# Shaping a nanobody against an HMA domain

The target is a protein from Xanthomonadaceae that contains a heavy-metal-associated (HMA) domain. The binding site spans a helix, the loop leading into it, and a neighbouring pair of strands with the turn between them.

Target sequence: MTQFRISLSGTAPDLQVLEDALQDADPSVLLDIEPLSRVLRISTLLDEHSLLPALGRGGLSISAAQLERVPSECCGGCGG

Starting nanobody: QVQLAETGGGLVQPGGARTLSCAASESISNFIYIGWYRQAPGKPRELVAEIYSEGPMFYGDSLKGRFTISRDNAANTVNLQMNNLAPEDTALYYCNALIRVRGRLRQYWGQGTQVTVSS

The two are predicted to dock like this:
């Protein structure tokens, strides 16, 4: 799973519509909100190319520059 | 099921002040955030203010520091103090809350309260 981060500025995405659009593309997707920074986190199997159209269908039209990919830190003991 | 009820709307003269309140049917200390959005006719809904359970507050850029959000956990309400109101602040103001249910985010909206700024 890859994590992506999107900073929410003044928009109010409908999270149910967004979740439905993302789940249509990737049923394993998880959404979260960081409590200290107004950041939407998305854990998904999708790459950036597939994720951006799904976000747009869900009402969150952003550019690739606004989509931050969180680097993977996989090691023998990292689990999960 | 979370229910949100807004009060405090109405007609206000330019330069005036008004406080909106949002009452929640569940303890607001358990919400990820609760706050206010507004929608003027023909415009998209925009952030007014949000307060997170961890403490941070966020305001929309168009407010120029005129609005203040606060919460009262004992009264289970979130209040929006609006100062120096202008006709551009005329809108339907919605209470909005986010909670996590079984690992999923669930967002709730109130029915809205109208604030009209005119002479």
């Amino acid at each position: 799973m890859t994590q992506f981060r999107i900073s929410l500025s003044g928009t109010a995405p409908d999270l149910q519509v967004l979740e439905d659009a993302l789940q249509d593309a990737d049923p394993s997707v998880l959404l979260d909100i960081e409590p200290l920074s107004r950041v939407l986190r998305i854990s998904t199997l999708l790459d950036e190319h597939s994720l951006l159209p799904a976000l747009g269908r869900g009402g969150l039209s952003i550019s690739a520059a606004q989509l931050e990919r969180v680097p993977s830190e996989c090691c023998g003991g990292c689990g999960g | 099921q979370v229910q949100l009820a807004e009060t405090g709307g109405g007609l206000v003269q330019p330069g005036g002040a008004r406080t909106l309140s949002c009452a929640a049917s569940e303890s607001i200390s358990n919400f990820i955030y609760i706050g206010w959005y507004r929608q003027a006719p023909g415009k998209p809904r925009e952030l007014v203010a949000e307060i997170y359970s961890e403490g941070p507050m966020f305001y929309g850029d168009s407010l120029k520091g005129r609005f203040t959000i606060s919460r009262d956990n004992a009264a289970n309400t979130v209040n929006l103090q609006m100062n120096n109101l202008a006709p551009e602040d005329t809108a339907l103001y919605y209470c909005n809350a986010l909670i996590r249910v079984r690992g999923r985010l669930r967002q709730y909206w109130g029915q809205g309260t109208q604030v009209t700024v005119s002479s």

Residues are numbered sequentially along each chain, with no antibody numbering scheme. None of these binders has been made or assayed; all structures and outcomes are computed. Each mutant is built on the working design and replaces it only by coming out ahead.

## Around the target's Leu15 and Arg38

The first substitution is Q107Y, in CDR3. The binder's Gln107 rests against the target's Leu15 and hydrogen-bonds to its backbone. The mutant comes out behind in the prediction, with no reliable binding pose. A rigid aromatic ring probably cannot reach that backbone as the slender amide does.

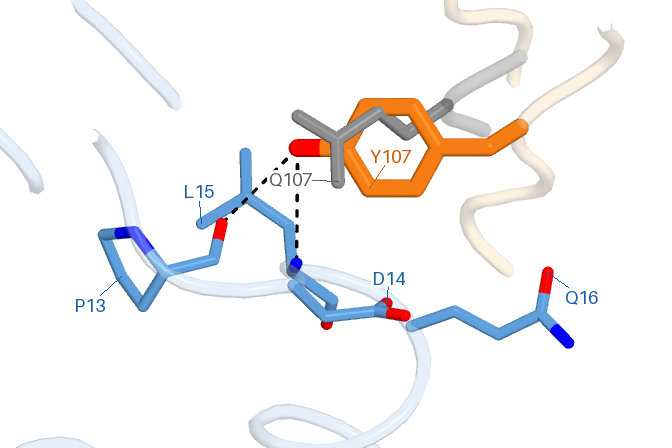
Q107Y near the target's Asp14, Leu15 and Gln16, with the old side chain gray, the new one orange and target residues blue. Throughout, dashed lines are the polar contacts of just the one model drawn; only those that persist from model to model count as bonds in the text.

E50Y replaces a CDR2 glutamate that lies against the target's Arg38 and forms a salt bridge with it. This substitution is expected to hurt. The model cannot place the mutant with confidence, plausibly because tyrosine adds bulk while removing the arginine's charge partner.

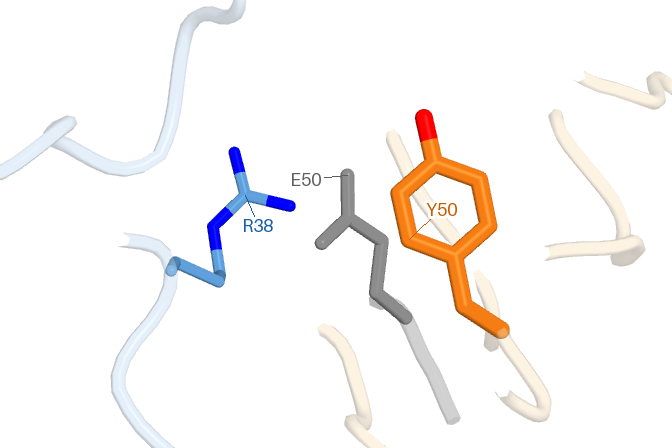
E50Y beside the target's Arg38.

Back in CDR3, L98F changes a leucine nestled against the target's Leu15 and Ile33. It underperforms in silico, and no clear pose emerges. Phenylalanine is also hydrophobic, so its size or flat shape is the likely problem.

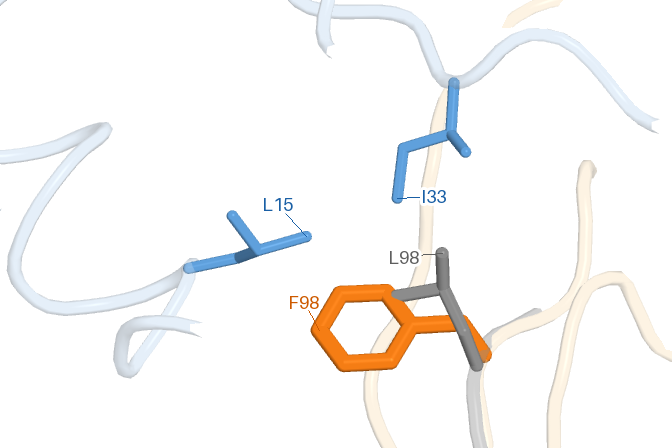
L98F with the target's Leu15 and Ile33.

L98Q puts a polar side chain of similar size against the same hydrophobic pair. It too falls behind in the prediction, its placement uncertain. An amide is probably a poor partner for these greasy surfaces, so the position seems to care about both shape and chemistry.

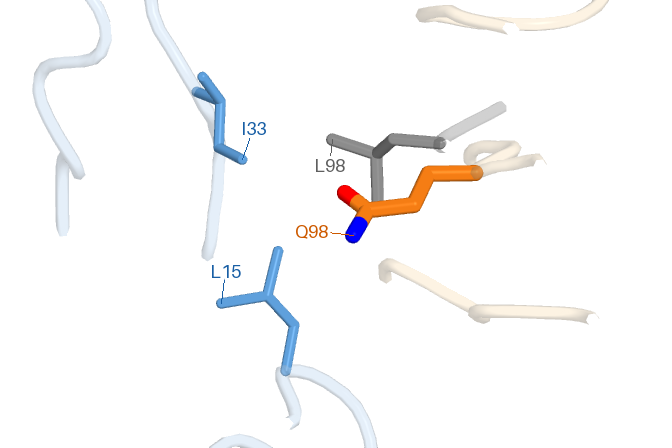
L98Q with the target's Leu15 and Ile33.

## The helix face and the strand turn

P56W/R104Q alters two loops at once. The binder's Pro56 touches the target's Leu36, while its Arg104 forms a salt bridge with the target's Glu19. The pair is expected to hurt and yields no dependable pose. Either the lost proline or the lost charge could be responsible.

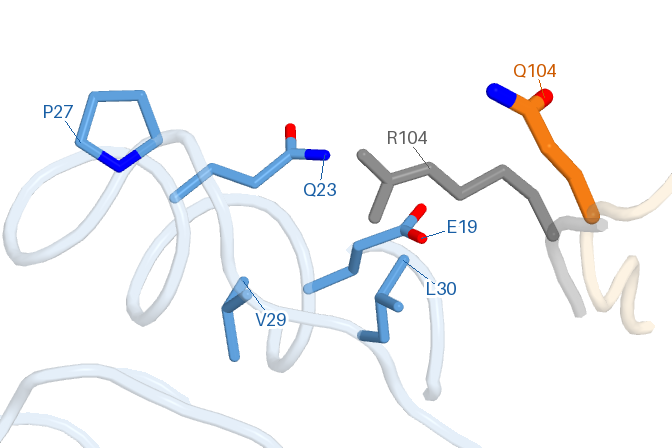
R104Q laid onto the earlier design's pose, near the target's Glu19 and Gln23.

I32V trims a CDR1 residue that only grazes the target's Ile33. The prediction is essentially unchanged, so the isoleucine stays. Valine makes the same faint contact, suggesting that the missing carbon contributes little.

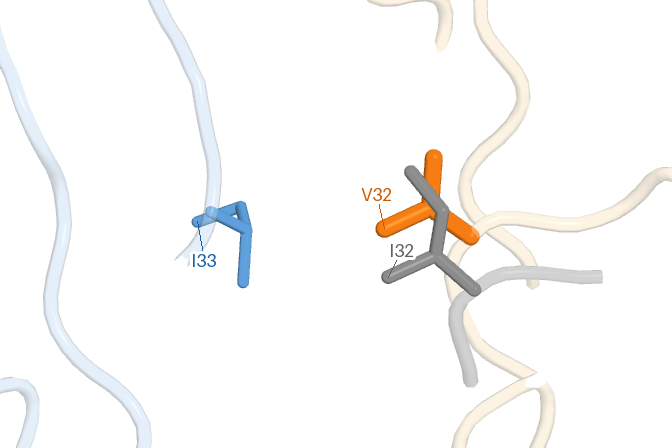
I32V near the target's Ile33.

F58D swaps a CDR2 ring, which lies across the target's Ser37 and Arg38, for a small acid. The mutant underperforms in silico and has no well-defined pose. A negative charge near an arginine sounds attractive, but it apparently cannot replace the ring's broad surface.

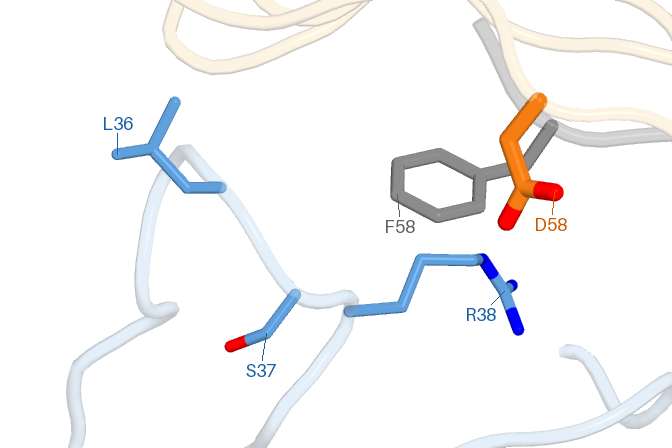
F58D laid onto the earlier design's pose, beside the target's Leu36, Ser37 and Arg38.

F58W puts a larger ring over that same serine and arginine. It comes out ahead in the prediction and becomes the working design. Tryptophan keeps the packing and adds a hydrogen bond to the backbone of the target's Pro35, a likely source of the gain, since phenylalanine has no ring NH to donate.

Other contacts shift too. The binder's Pro56 now touches the target's Pro35, and its Arg100 and Leu105 gain hydrogen bonds to the target's Leu31 and Glu19, respectively. The binder's Tyr37 loses its bond to the target's Arg38.

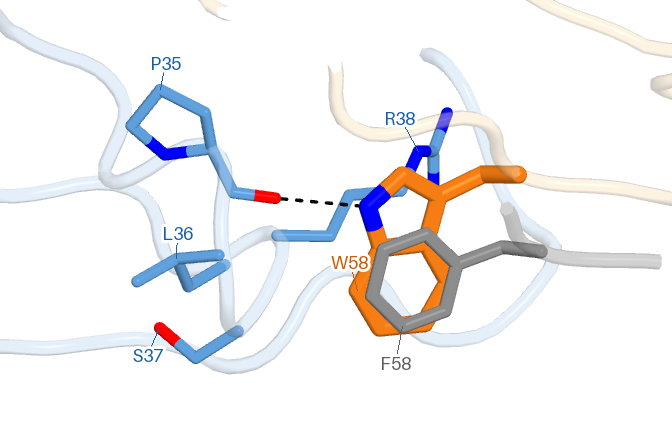
F58W with the target's Pro35, Leu36, Ser37 and Arg38.

## Along CDR3 and across to Pro56

L98Y revisits the binder's Leu98, which now leans on the target's Leu15. The mutant lands far behind in the prediction, without a trustworthy pose. Tyrosine may combine the drawbacks of the earlier replacements: a bulky ring and a polar group.

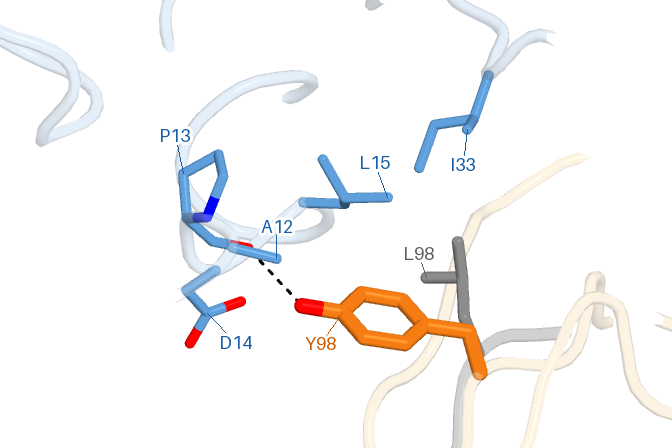
L98Y among the target's Pro13, Asp14, Leu15 and Ile33.

R106Y replaces an arginine that just brushes the target's Gln16. It outperforms the working design in silico and is kept. The tyrosine makes equally little contact, so local packing does not explain the gain. The effect may be indirect, as the binder's Arg100 switches its salt bridge from the target's Asp32 to Glu19.

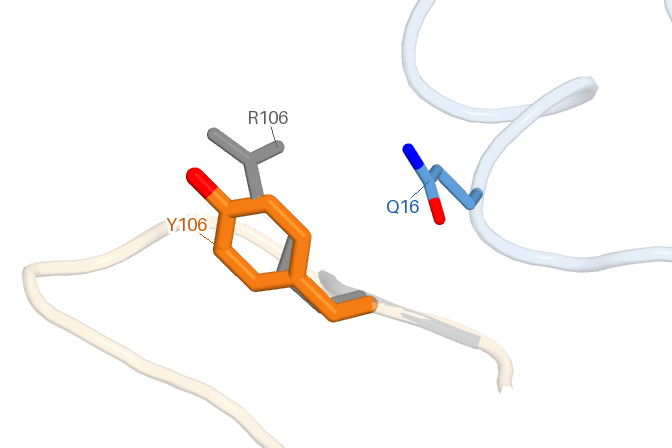
R106Y near the target's Gln16.

R104I puts a branched hydrophobe in place of the binder's Arg104, currently paired with the target's Asp20. It is expected to hurt badly, and the model finds no convincing pose. This acidic helix face probably needs a long, positive partner, which neither isoleucine nor the earlier glutamine supplies.

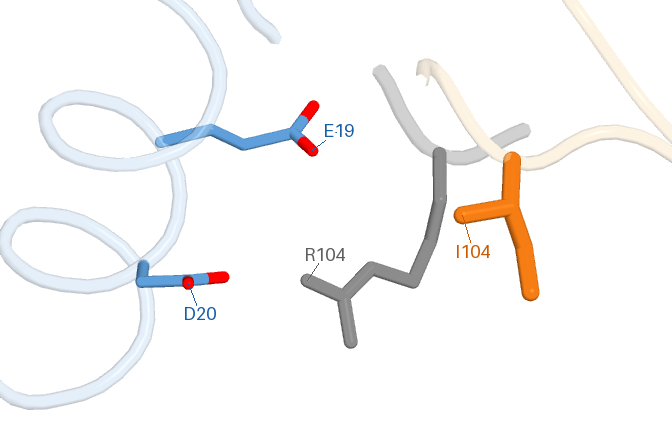
R104I laid onto the earlier design's pose, facing the target's Glu19 and Asp20.

P56W now appears alone, replacing the proline that sits against the target's Pro35 and Leu36. It underperforms by a wide margin in silico, leaving the pose unresolved. The compact proline may both fit the target's turn and hold CDR2 in shape, jobs a tryptophan would do poorly.

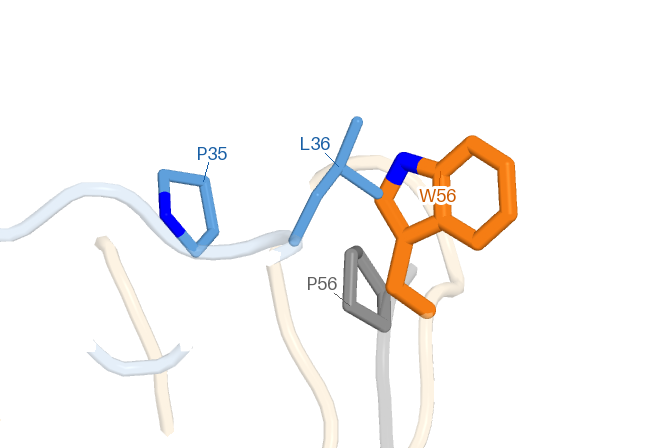
P56W against the target's Pro35 and Leu36.

L105F enlarges a CDR3 leucine that contacts the target's Leu15, Glu19 and Leu31, with a backbone hydrogen bond to Glu19. This mutant comes out ahead in the prediction and is carried forward. The ring preserves those contacts and also reaches the target's Asp32, so it seems to fill the space between helix and strand more fully. In the binder's framework, Leu47 settles against the target's Gly10, while Tyr37 moves its packing from the target's Ala12 to Thr11 and hydrogen-bonds to the Ala12 backbone.

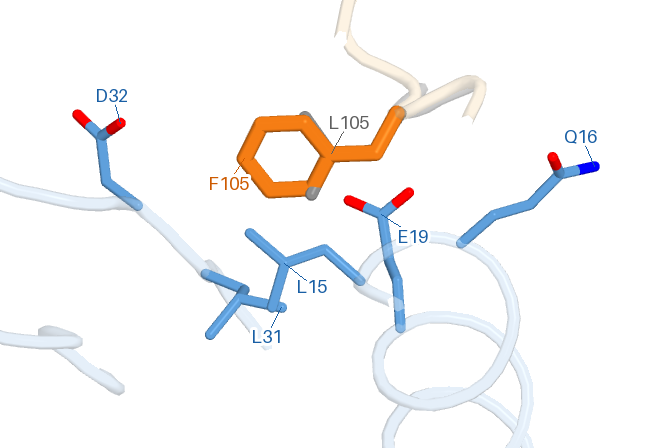
L105F among the target's Leu15, Glu19, Leu31 and Asp32.

## CDR2 and the helix–strand groove

E50G/P56M changes both the binder's glutamate paired with the target's Arg38 and its proline on the target's Pro35 and Leu36. The prediction puts it far behind, with no credible pose. Losing the salt bridge and loosening the loop are both plausible causes, and this mutant cannot separate them.

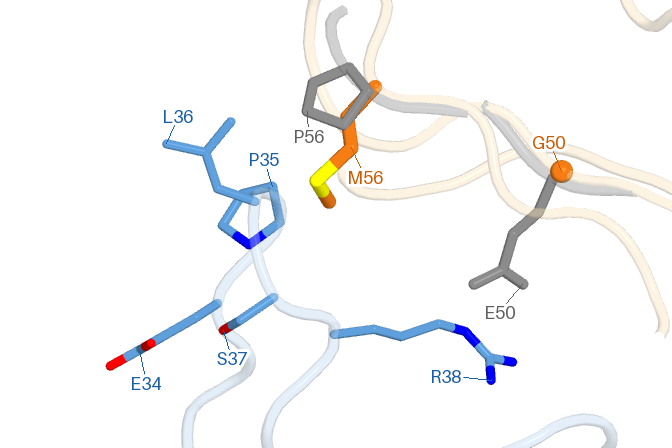
E50G/P56M laid onto the earlier design's pose, beside the target's Pro35, Leu36 and Arg38.

Y33K/F105Y alters the binder's Tyr33, which only skims the target's Leu15, and its Phe105, seated among the target's Leu15, Glu19, Leu31 and Asp32. Together they are expected to hurt severely. With no reliable pose, contacts cannot show whether the new charge or the new hydroxyl matters more.

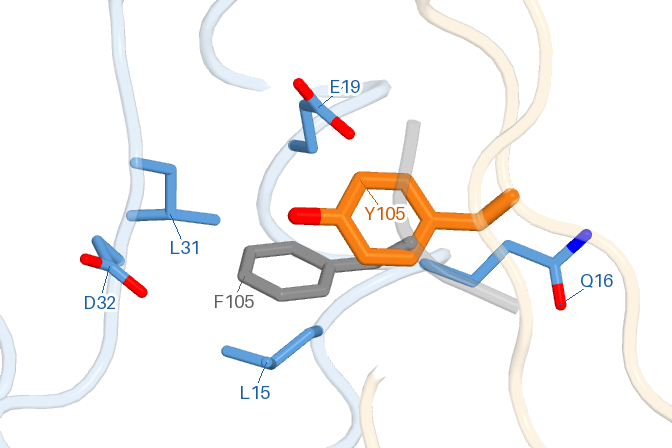
The F105Y substitution of this double mutant, with the target's Leu15, Glu19, Leu31 and Asp32.

F105Y by itself adds just a hydroxyl to the ring in that groove. It comes out behind in the prediction, though less than the double mutant, which suggests that Y33K does harm of its own. The tyrosine gains a hydrogen bond to the backbone of the target's Leu31 but stops packing on Asp32. The binder also loses Arg100's salt bridge to the target's Glu19, and the contacts of Tyr37 and Leu47 with the target's Thr11. Accommodating the hydroxyl may shift the binder enough to cost more than the new bond returns.

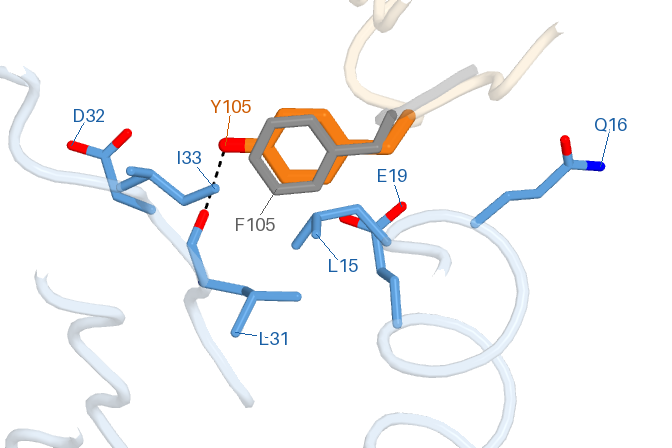
F105Y with the target's Leu15, Glu19, Leu31, Asp32 and Ile33.

## In and beside the CDR2 contact surface

I34M/M57I changes one residue in CDR1 and one in CDR2, neither in steady contact with the target. The mutant outperforms in silico, and both substitutions join the working design. The new side chains make no steady contact either, but the binder's Trp109 gains a hydrogen bond to the target's Asp14. A subtle adjustment within the nanobody is possible, though neither substitution can be credited alone.

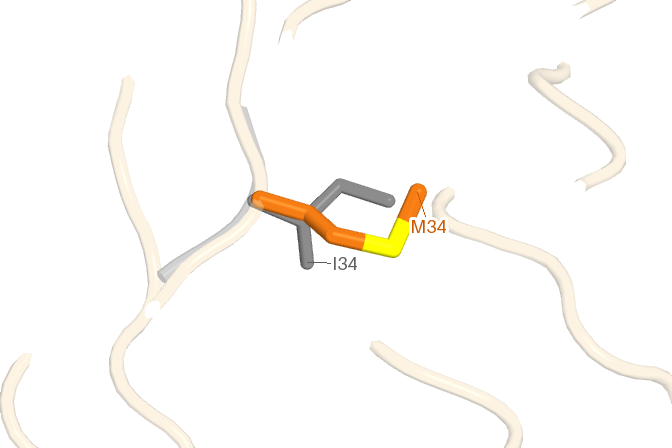
I34M, with no target residue close enough to be drawn.

W58F restores the original ring where the binder's Trp58 covers the target's Ser37 and Arg38 and bonds to the Pro35 backbone. The reversion underperforms in silico, so tryptophan stays. Phenylalanine keeps the packing but lacks the hydrogen bond, and the binder's Arg100 loses its salt bridge to the target's Glu19. This supports the idea that the ring NH matters.

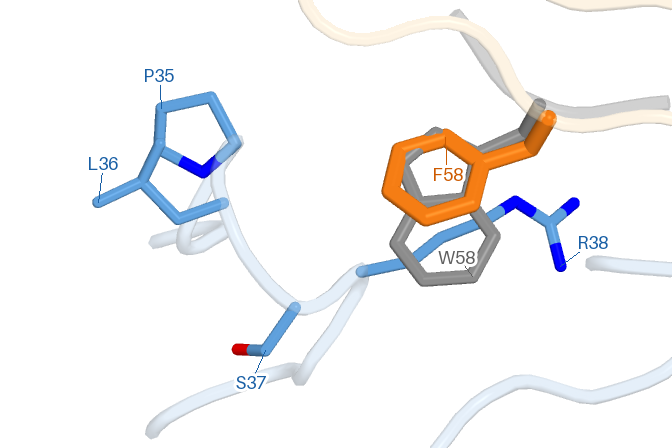
W58F with the target's Pro35, Leu36, Ser37 and Arg38.

## What this target wants

The best design carries I34M/M57I/F58W/L105F/R106Y. It comes out far ahead of the starting nanobody in the prediction, with a confidently modelled interface.

Its sequence: QVQLAETGGGLVQPGGARTLSCAASESISNFIYMGWYRQAPGKPRELVAEIYSEGPIWYGDSLKGRFTISRDNAANTVNLQMNNLAPEDTALYYCNALIRVRGRFYQYWGQGTQVTVSS

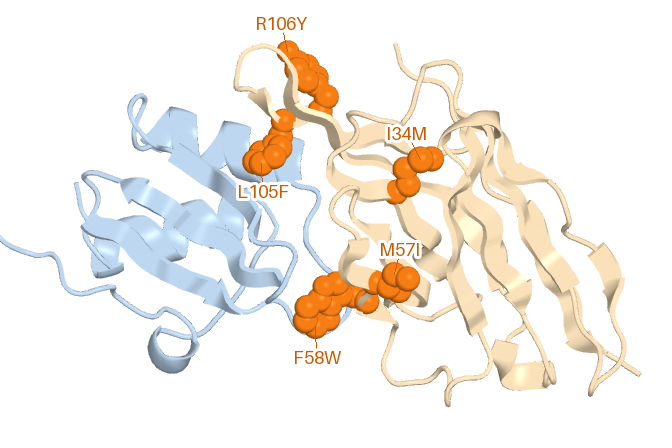
The whole final complex, with the target pale blue, the binder pale orange and the side chains that differ from the start as orange spheres.

At the hydrophobic centre, the predictions favor a binder with Leu98 against the target's Leu15 and Phe105 between the target's Leu15 and Leu31. Around them they favor complementary charges: the binder's Glu50 for the target's Arg38, and its Arg104 for the target's Glu19 and Asp20. The binder's Arg100, never substituted here, also pairs with the target's Glu19 and Asp32.

At the target's turn, the preferred binder residues are a compact Pro56 and a Trp58 that both packs and donates a hydrogen bond. The binder's Gln107 holds the backbone at the start of the target's helix, and its framework residues Tyr37, Arg45 and Leu47 meet the preceding loop. Tyr106 and the Met34/Ile57 pair are favored too, for reasons that direct contacts leave unclear.

The predictions argue against rings or polar groups at binder position 98, bulk at 56, an acid at 58, tyrosine at 105 or 107, and removing the charges at 50 and 104.